Tuning a minibinder against a cyanobacterial calcium-binding protein

The target is a calcium-binding protein from Cyanophyceae, or possibly one domain of it: MGGEGNDTFDGKDTKTPLILYGDAGDDVLTGGKYHDTLKGGDGKDWLTGGGGADKFVYDNPFQGIDTITDFVAGKDTIVVSAAGFRGGLLANTVLAASQFALGSSAGDAGDRFIYNNTTGELYWDVDGTGAIGQVKLANLSGKPAVNYTDIYVGA

The starting design is a 67-residue minibinder: AGDEIVVYIYDRELKRLYRVRIPRSELGPISVELLDIARAANRRPPAERRRYLEEQVRRLLAARAAA

Predicted starting complex, target first:
């Protein structure tokens, strides 16, 4: 028991905002009908926001590959830590448009998040077209039309 | 009656929900911090978790009001 085990939480019928964290392990976390905040943590997590405008929170790019089952572009938000991701991200703001690319890989040295809208795969690349390879963060089921405004950079 | 919202914070170890009340306008701004508080509370003895959550949430809100 505790933070290293796999956890399952099903909040689908809940009508209040939920704060859910999985910590370590492969977790299944399901939010309810209101604005929920979910952090899978380490491991391969299955995250469902449910209704409302939900936040999916990442502390750093190396927490394993999650599946977000129902992300709604323009409504839900992926929140990343500037301190944990680095790469020149500016804290406490929406991701800069110049740091986001659609496609399978970075198009220039300034790109940081890459989203493949034909596969639903979201990547982090610390140096864009530089020598360091990109890291996969998540699969977004349903291949939502994500853009830079759906990513918020926190502290 | 309309200015506050109940938020449930999940205790994954005990499989239970703790209720906190916050101003509705604060849910967006502090939701990520609530995750940190929830995780920290889970590291405390079960008997201390409710009071710890309430205290940390109150401190967070007070700090924001002073900013």

The site is a stretch of target strands and their adjoining loops. The binder's first strand pairs with the target backbone at P17 and I19, and the loop after it lies near target aspartates D7, D23 and D27. The binder's second strand passes target F9, while its first helix covers target I19, Y21, T37 and V57, along with the lysines K39 and K55.

All structures and binding effects described here are predicted by computation rather than measured in a laboratory. Each mutant is made from, and compared with, the best binder so far, called the working design.

1. R12H is predicted to impair binding. In the binder's loop, R12 hydrogen-bonds to the backbone of target G5 and G22 and forms a salt bridge with target D27. Histidine is shorter and usually neutral, so it may fail to replace these contacts, but the mutant has no reliable bound model to check.

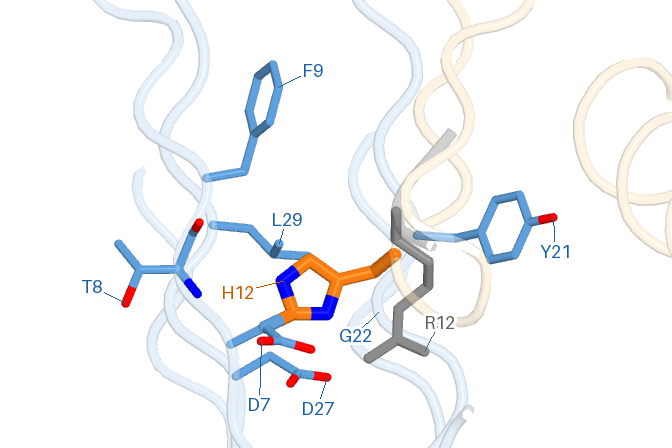
R12H, with the old side chain in gray, the new one in orange, and target residues including D7, G22 and D27 in blue. Dashes in these pictures mark polar contacts in a single prediction; some don't hold up in repeat predictions, and the text doesn't count them.

2. I5V+I9F scores far below the working design. Both isoleucines belong to the first strand, where I5 rests on target P17 and I9 on target I19. The mutant cannot be placed on the target with confidence. A bulky phenylalanine might crowd the paired strands, though its effect cannot be separated from that of the shorter side chain at position 5.

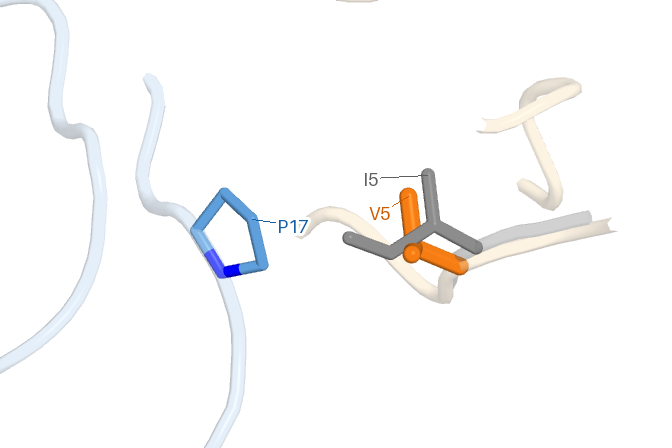
The I5V change beside target P17.

3. With V6P+G28D, predicted binding is stronger. Position 6, in the first strand, only grazes target T16 and P17 as either residue. In the helix, D28 keeps glycine's backbone hydrogen bond to target K55 and adds a salt bridge to it. Elsewhere, binder Y8 trades target L18 for T16, and binder R12 loses touch with target D23. The new charge pair is a plausible source of the gain, but neither change is tested alone. Both enter the working design.

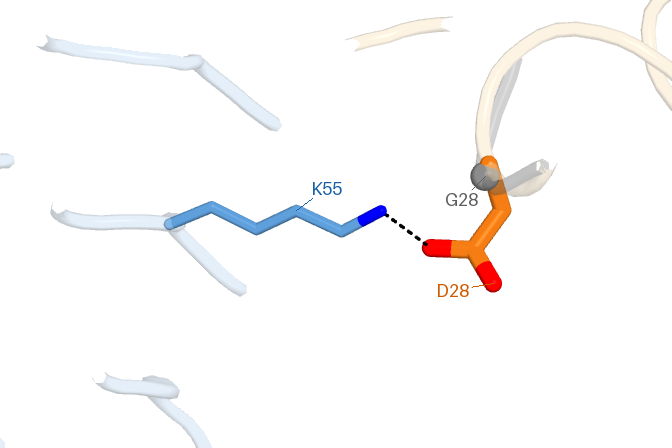
The G28D change beside target K55.

4. E13V leaves predicted affinity about the same. The loop glutamate only brushes target M1 and G2, and valine finds no lasting contact, so there seems to be little at stake in this swap. Binder R12 regains its contact with target D23 to no clear benefit, and the working design keeps E13.

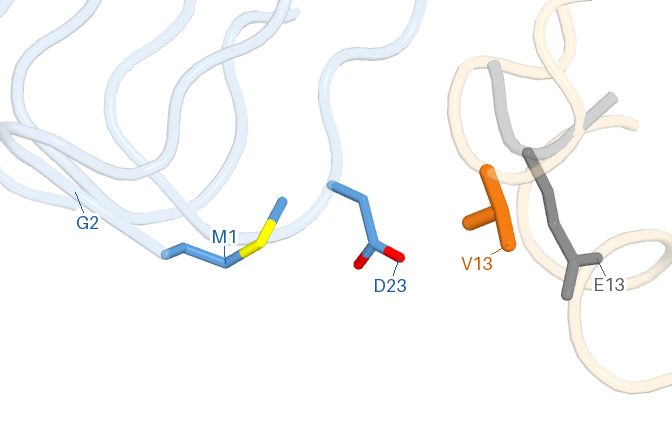
E13V with target M1, G2 and D23.

5. Predicted affinity falls sharply with L35Q. From the helix, L35 nestles among target I19, Y21, T37, K39 and V57, whereas the mutant yields no dependable bound structure. Glutamine is similar in size, so the likely problem is burying a polar amide against a largely nonpolar patch.

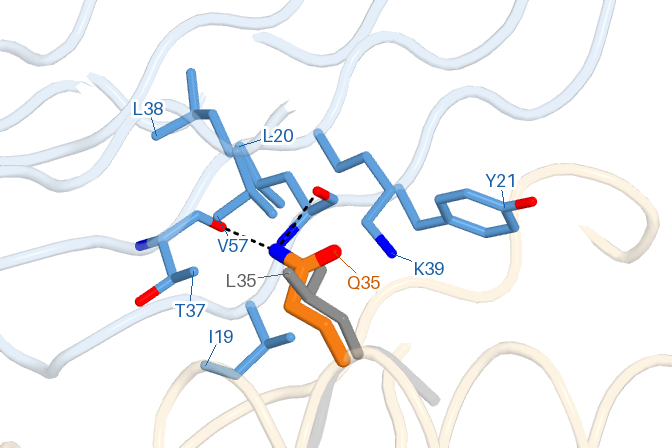
L35Q among target residues including I19, Y21, T37, K39 and V57.

6. V7W+R12A ranks far lower than the working design. V7, in the first strand, sits against target P17 and I19, while R12 hydrogen-bonds to the backbone of target glycines and pairs with target D27. How the mutant would dock is uncertain. Tryptophan may be too large for its spot and alanine cannot make arginine's polar contacts, so either or both could be responsible.

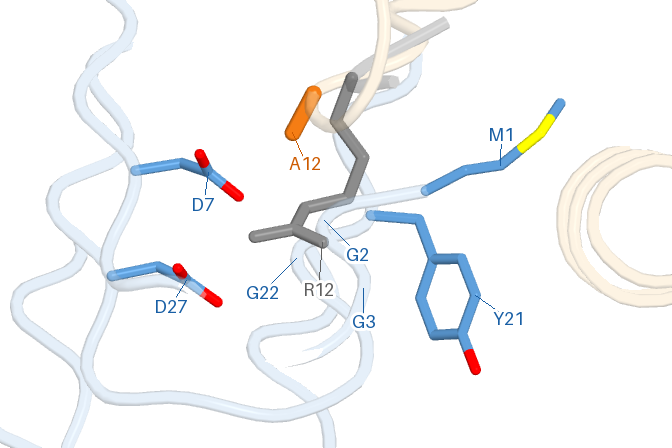
The R12A change with target residues including G3, D7, G22 and D27.

7. D28M+L35E is predicted to impair binding severely, and no trustworthy complex emerges. Methionine cannot keep the salt bridge to target K55, and glutamate brings a charge to the patch around target I19 and V57. The result fits the failure of glutamine at position 35, although here the two helix changes may share the blame.

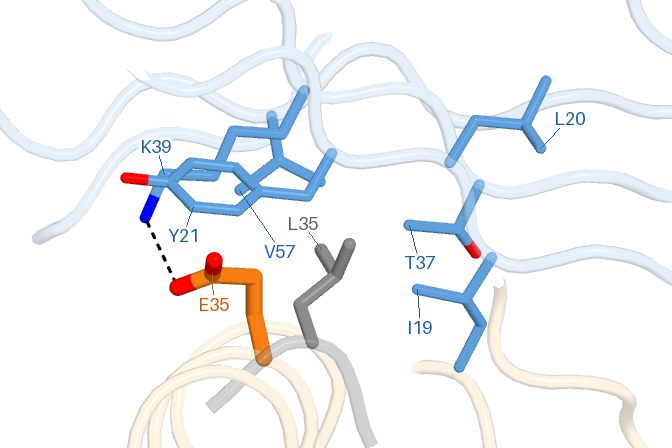
The L35E change with target residues including I19, Y21, K39 and V57.

8. I9V scores about level with the working design. Valine, one carbon smaller, still rests on target I19 from the first strand, though binder L35 loses contact with target Y21. Both side chains are branched, nonpolar and well suited to strands, which may explain the tolerance. I9 stays.

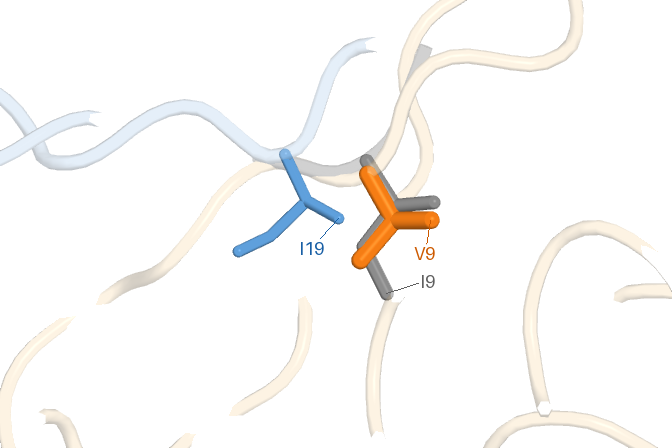
I9V beside target I19.

9. R12H, now in a binder carrying P6 and D28, is predicted to improve binding. Arginine's hydrogen bonds to the target backbone and its salt bridge with target D27 give way to a histidine lying against target D23. These contacts do not explain the gain, or the reversal from the first mutant. The effect apparently depends on the rest of the binder. H12 joins the working design.

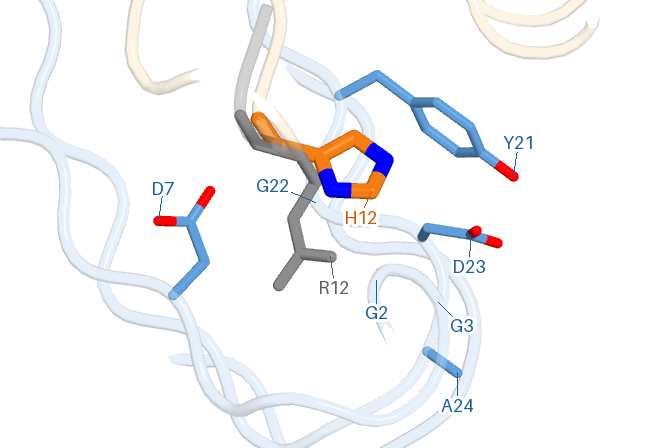
R12H with target residues including D7, Y21, G22 and D23.

10. Predicted binding is weaker with Y10P. Proline still touches target F9 and L20, but it has no backbone NH, and the first strand's hydrogen bond from this position to target I19 disappears. Binder H12 moves from target D23 to the backbone of target Y21, binder K15 loses its salt bridge with target D7, and binder L35 leaves target Y21. Disturbed strand pairing probably unsettles the surrounding interface.

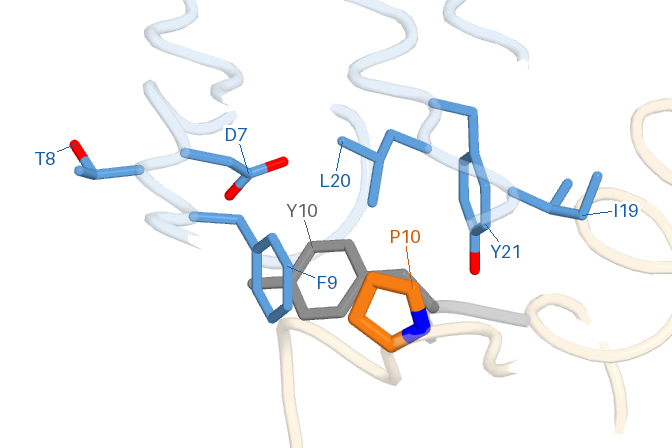
Y10P with target residues including F9, I19 and L20.

11. L17K scores far below the working design. This second-strand position lies against target F9 as either leucine or lysine, so a lost contact does not explain the drop. A reasonable inference is that leucine covers the aromatic ring well, while lysine pays a price for holding its charge near a nonpolar surface.

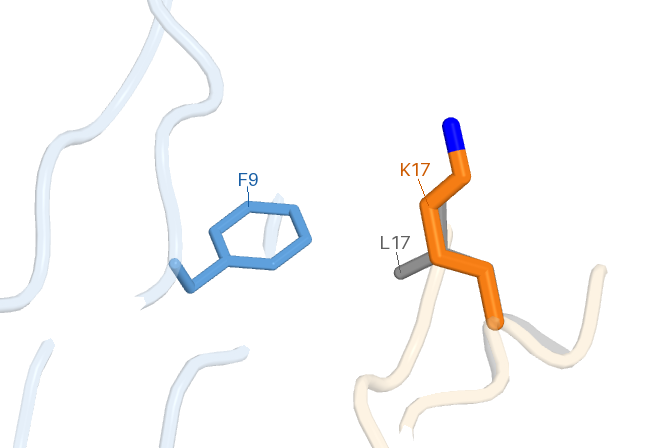
L17K beside target F9.

12. With Y10F+H12R, predicted affinity falls. F10 retains tyrosine's contacts with target F9 and L20 and its backbone bond to target I19. The restored arginine touches target D7, G22 and D23 without recovering its earlier hydrogen bonds or salt bridge. The result agrees with the preference for histidine in mutant 9, but losing the tyrosine hydroxyl could also contribute.

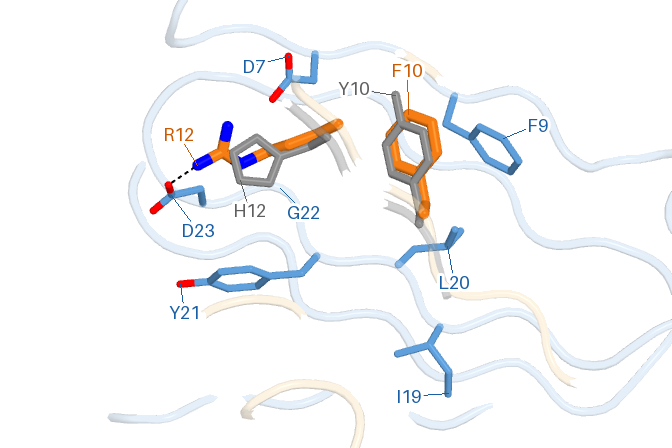
Y10F+H12R with target residues including D7, F9, L20, G22 and D23.

13. Y8S makes predicted binding much stronger. In the first strand, tyrosine leans on target T16, whereas serine hydrogen-bonds to it through both side chain and backbone and keeps the pairing with target P17 and I19. Binder L17 also gains contact with target L18, while binder I5 leaves target P17. The small polar residue probably lets the strand settle more snugly along the target. S8 is carried forward.

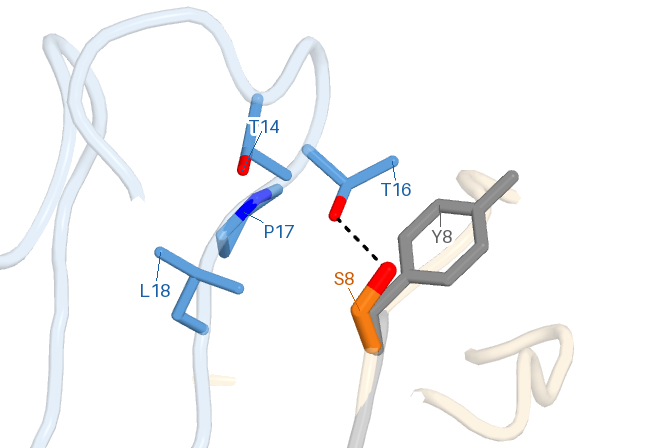
Y8S with target T14, T16, P17 and L18.

14. E13N ranks far lower than the working design. Neither residue makes much contact: glutamate skims target G2, and asparagine skims target G22, D23 and A24. Around it, however, binder Y10, D11 and H12 gain contacts with target Y21, while binder L17 loses target F9 and L18 and binder L35 loses target T37. Since valine was tolerated here earlier, lost charge alone is an unlikely cause. Asparagine may instead reshape the loop at the expense of nonpolar packing.

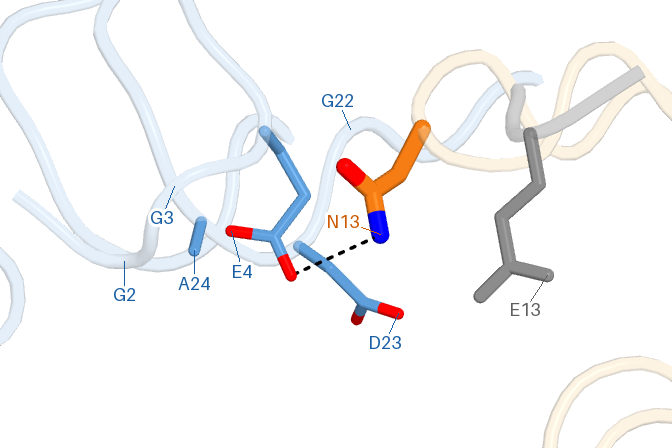
E13N with target residues including G2, G22, D23 and A24.

15. Predicted affinity falls steeply with H12E. In the current working design, H12 hydrogen-bonds to target D7 and lies against target D7, G22 and D23. Glutamate still touches target D7, but puts a negative charge close to that aspartate and to target D23 and D27. Repulsion from this acidic cluster is the likely cause.

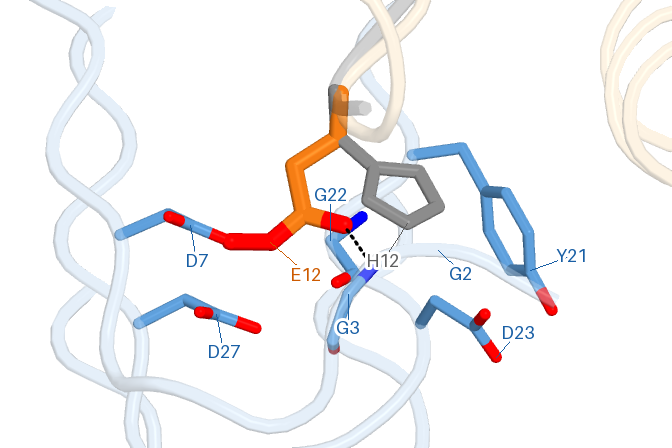
H12E with target residues including D7, D23 and D27.

16. I9V, retried with S8 and H12 in place, leaves predicted binding essentially unchanged. Either side chain rests on target I19, suggesting again that isoleucine's extra carbon adds little. The working design keeps I9.

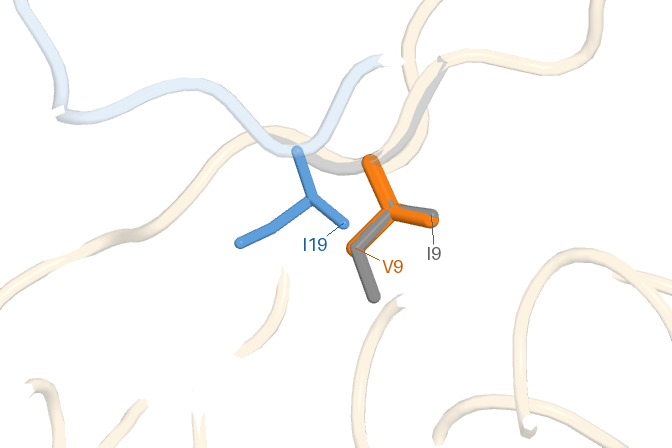
The I9V change and target I19.

The best design overall is mutant 13, which carries V6P+Y8S+R12H+G28D. It ranks far higher than the starting design, and its interface is predicted with confidence.

Its sequence is: AGDEIPVSIYDHELKRLYRVRIPRSELDPISVELLDIARAANRRPPAERRRYLEEQVRRLLAARAAA

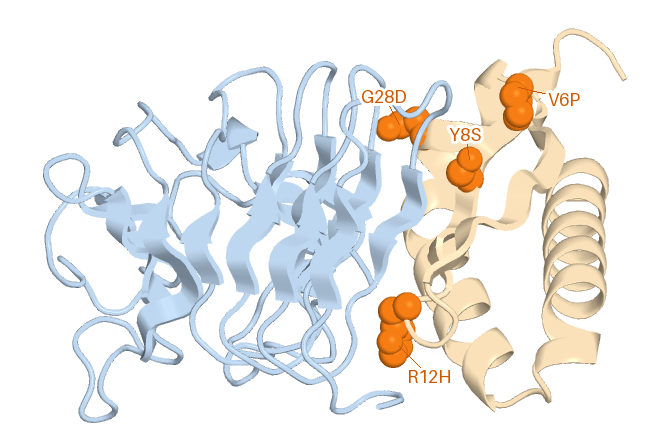
The whole final complex, with the target in pale blue, the binder in pale orange and the side chains that differ from the start as orange spheres.

Against this target, the predictions favor a binder strand that pairs with target P17 and I19 through the backbone of positions 8 and 10. They prefer a small hydrogen-bonding serine at 8, next to target T16, and accept isoleucine or valine at 9. The best design keeps valine at 7 and tyrosine at 10. Nonpolar leucines appear to carry much of the remaining interface, with binder L17 on target F9 and L18, and binder L35 in the patch around target I19, Y21 and V57.

Around that core, the favored design matches the target's charges: binder D28 and D36 meet target K55 and K39, and binder K15 and R39 meet target D7 and D59. Histidine is preferred at binder position 12, facing the acidic cluster, though that preference appears only with P6 and D28 present.

The predictions argue against a negative charge at binder position 12, proline at 10, asparagine at 13, and polar or charged replacements for the leucines at 17 and 35. Large aromatics at 7 and 9 also look risky, although each is tested only alongside another change.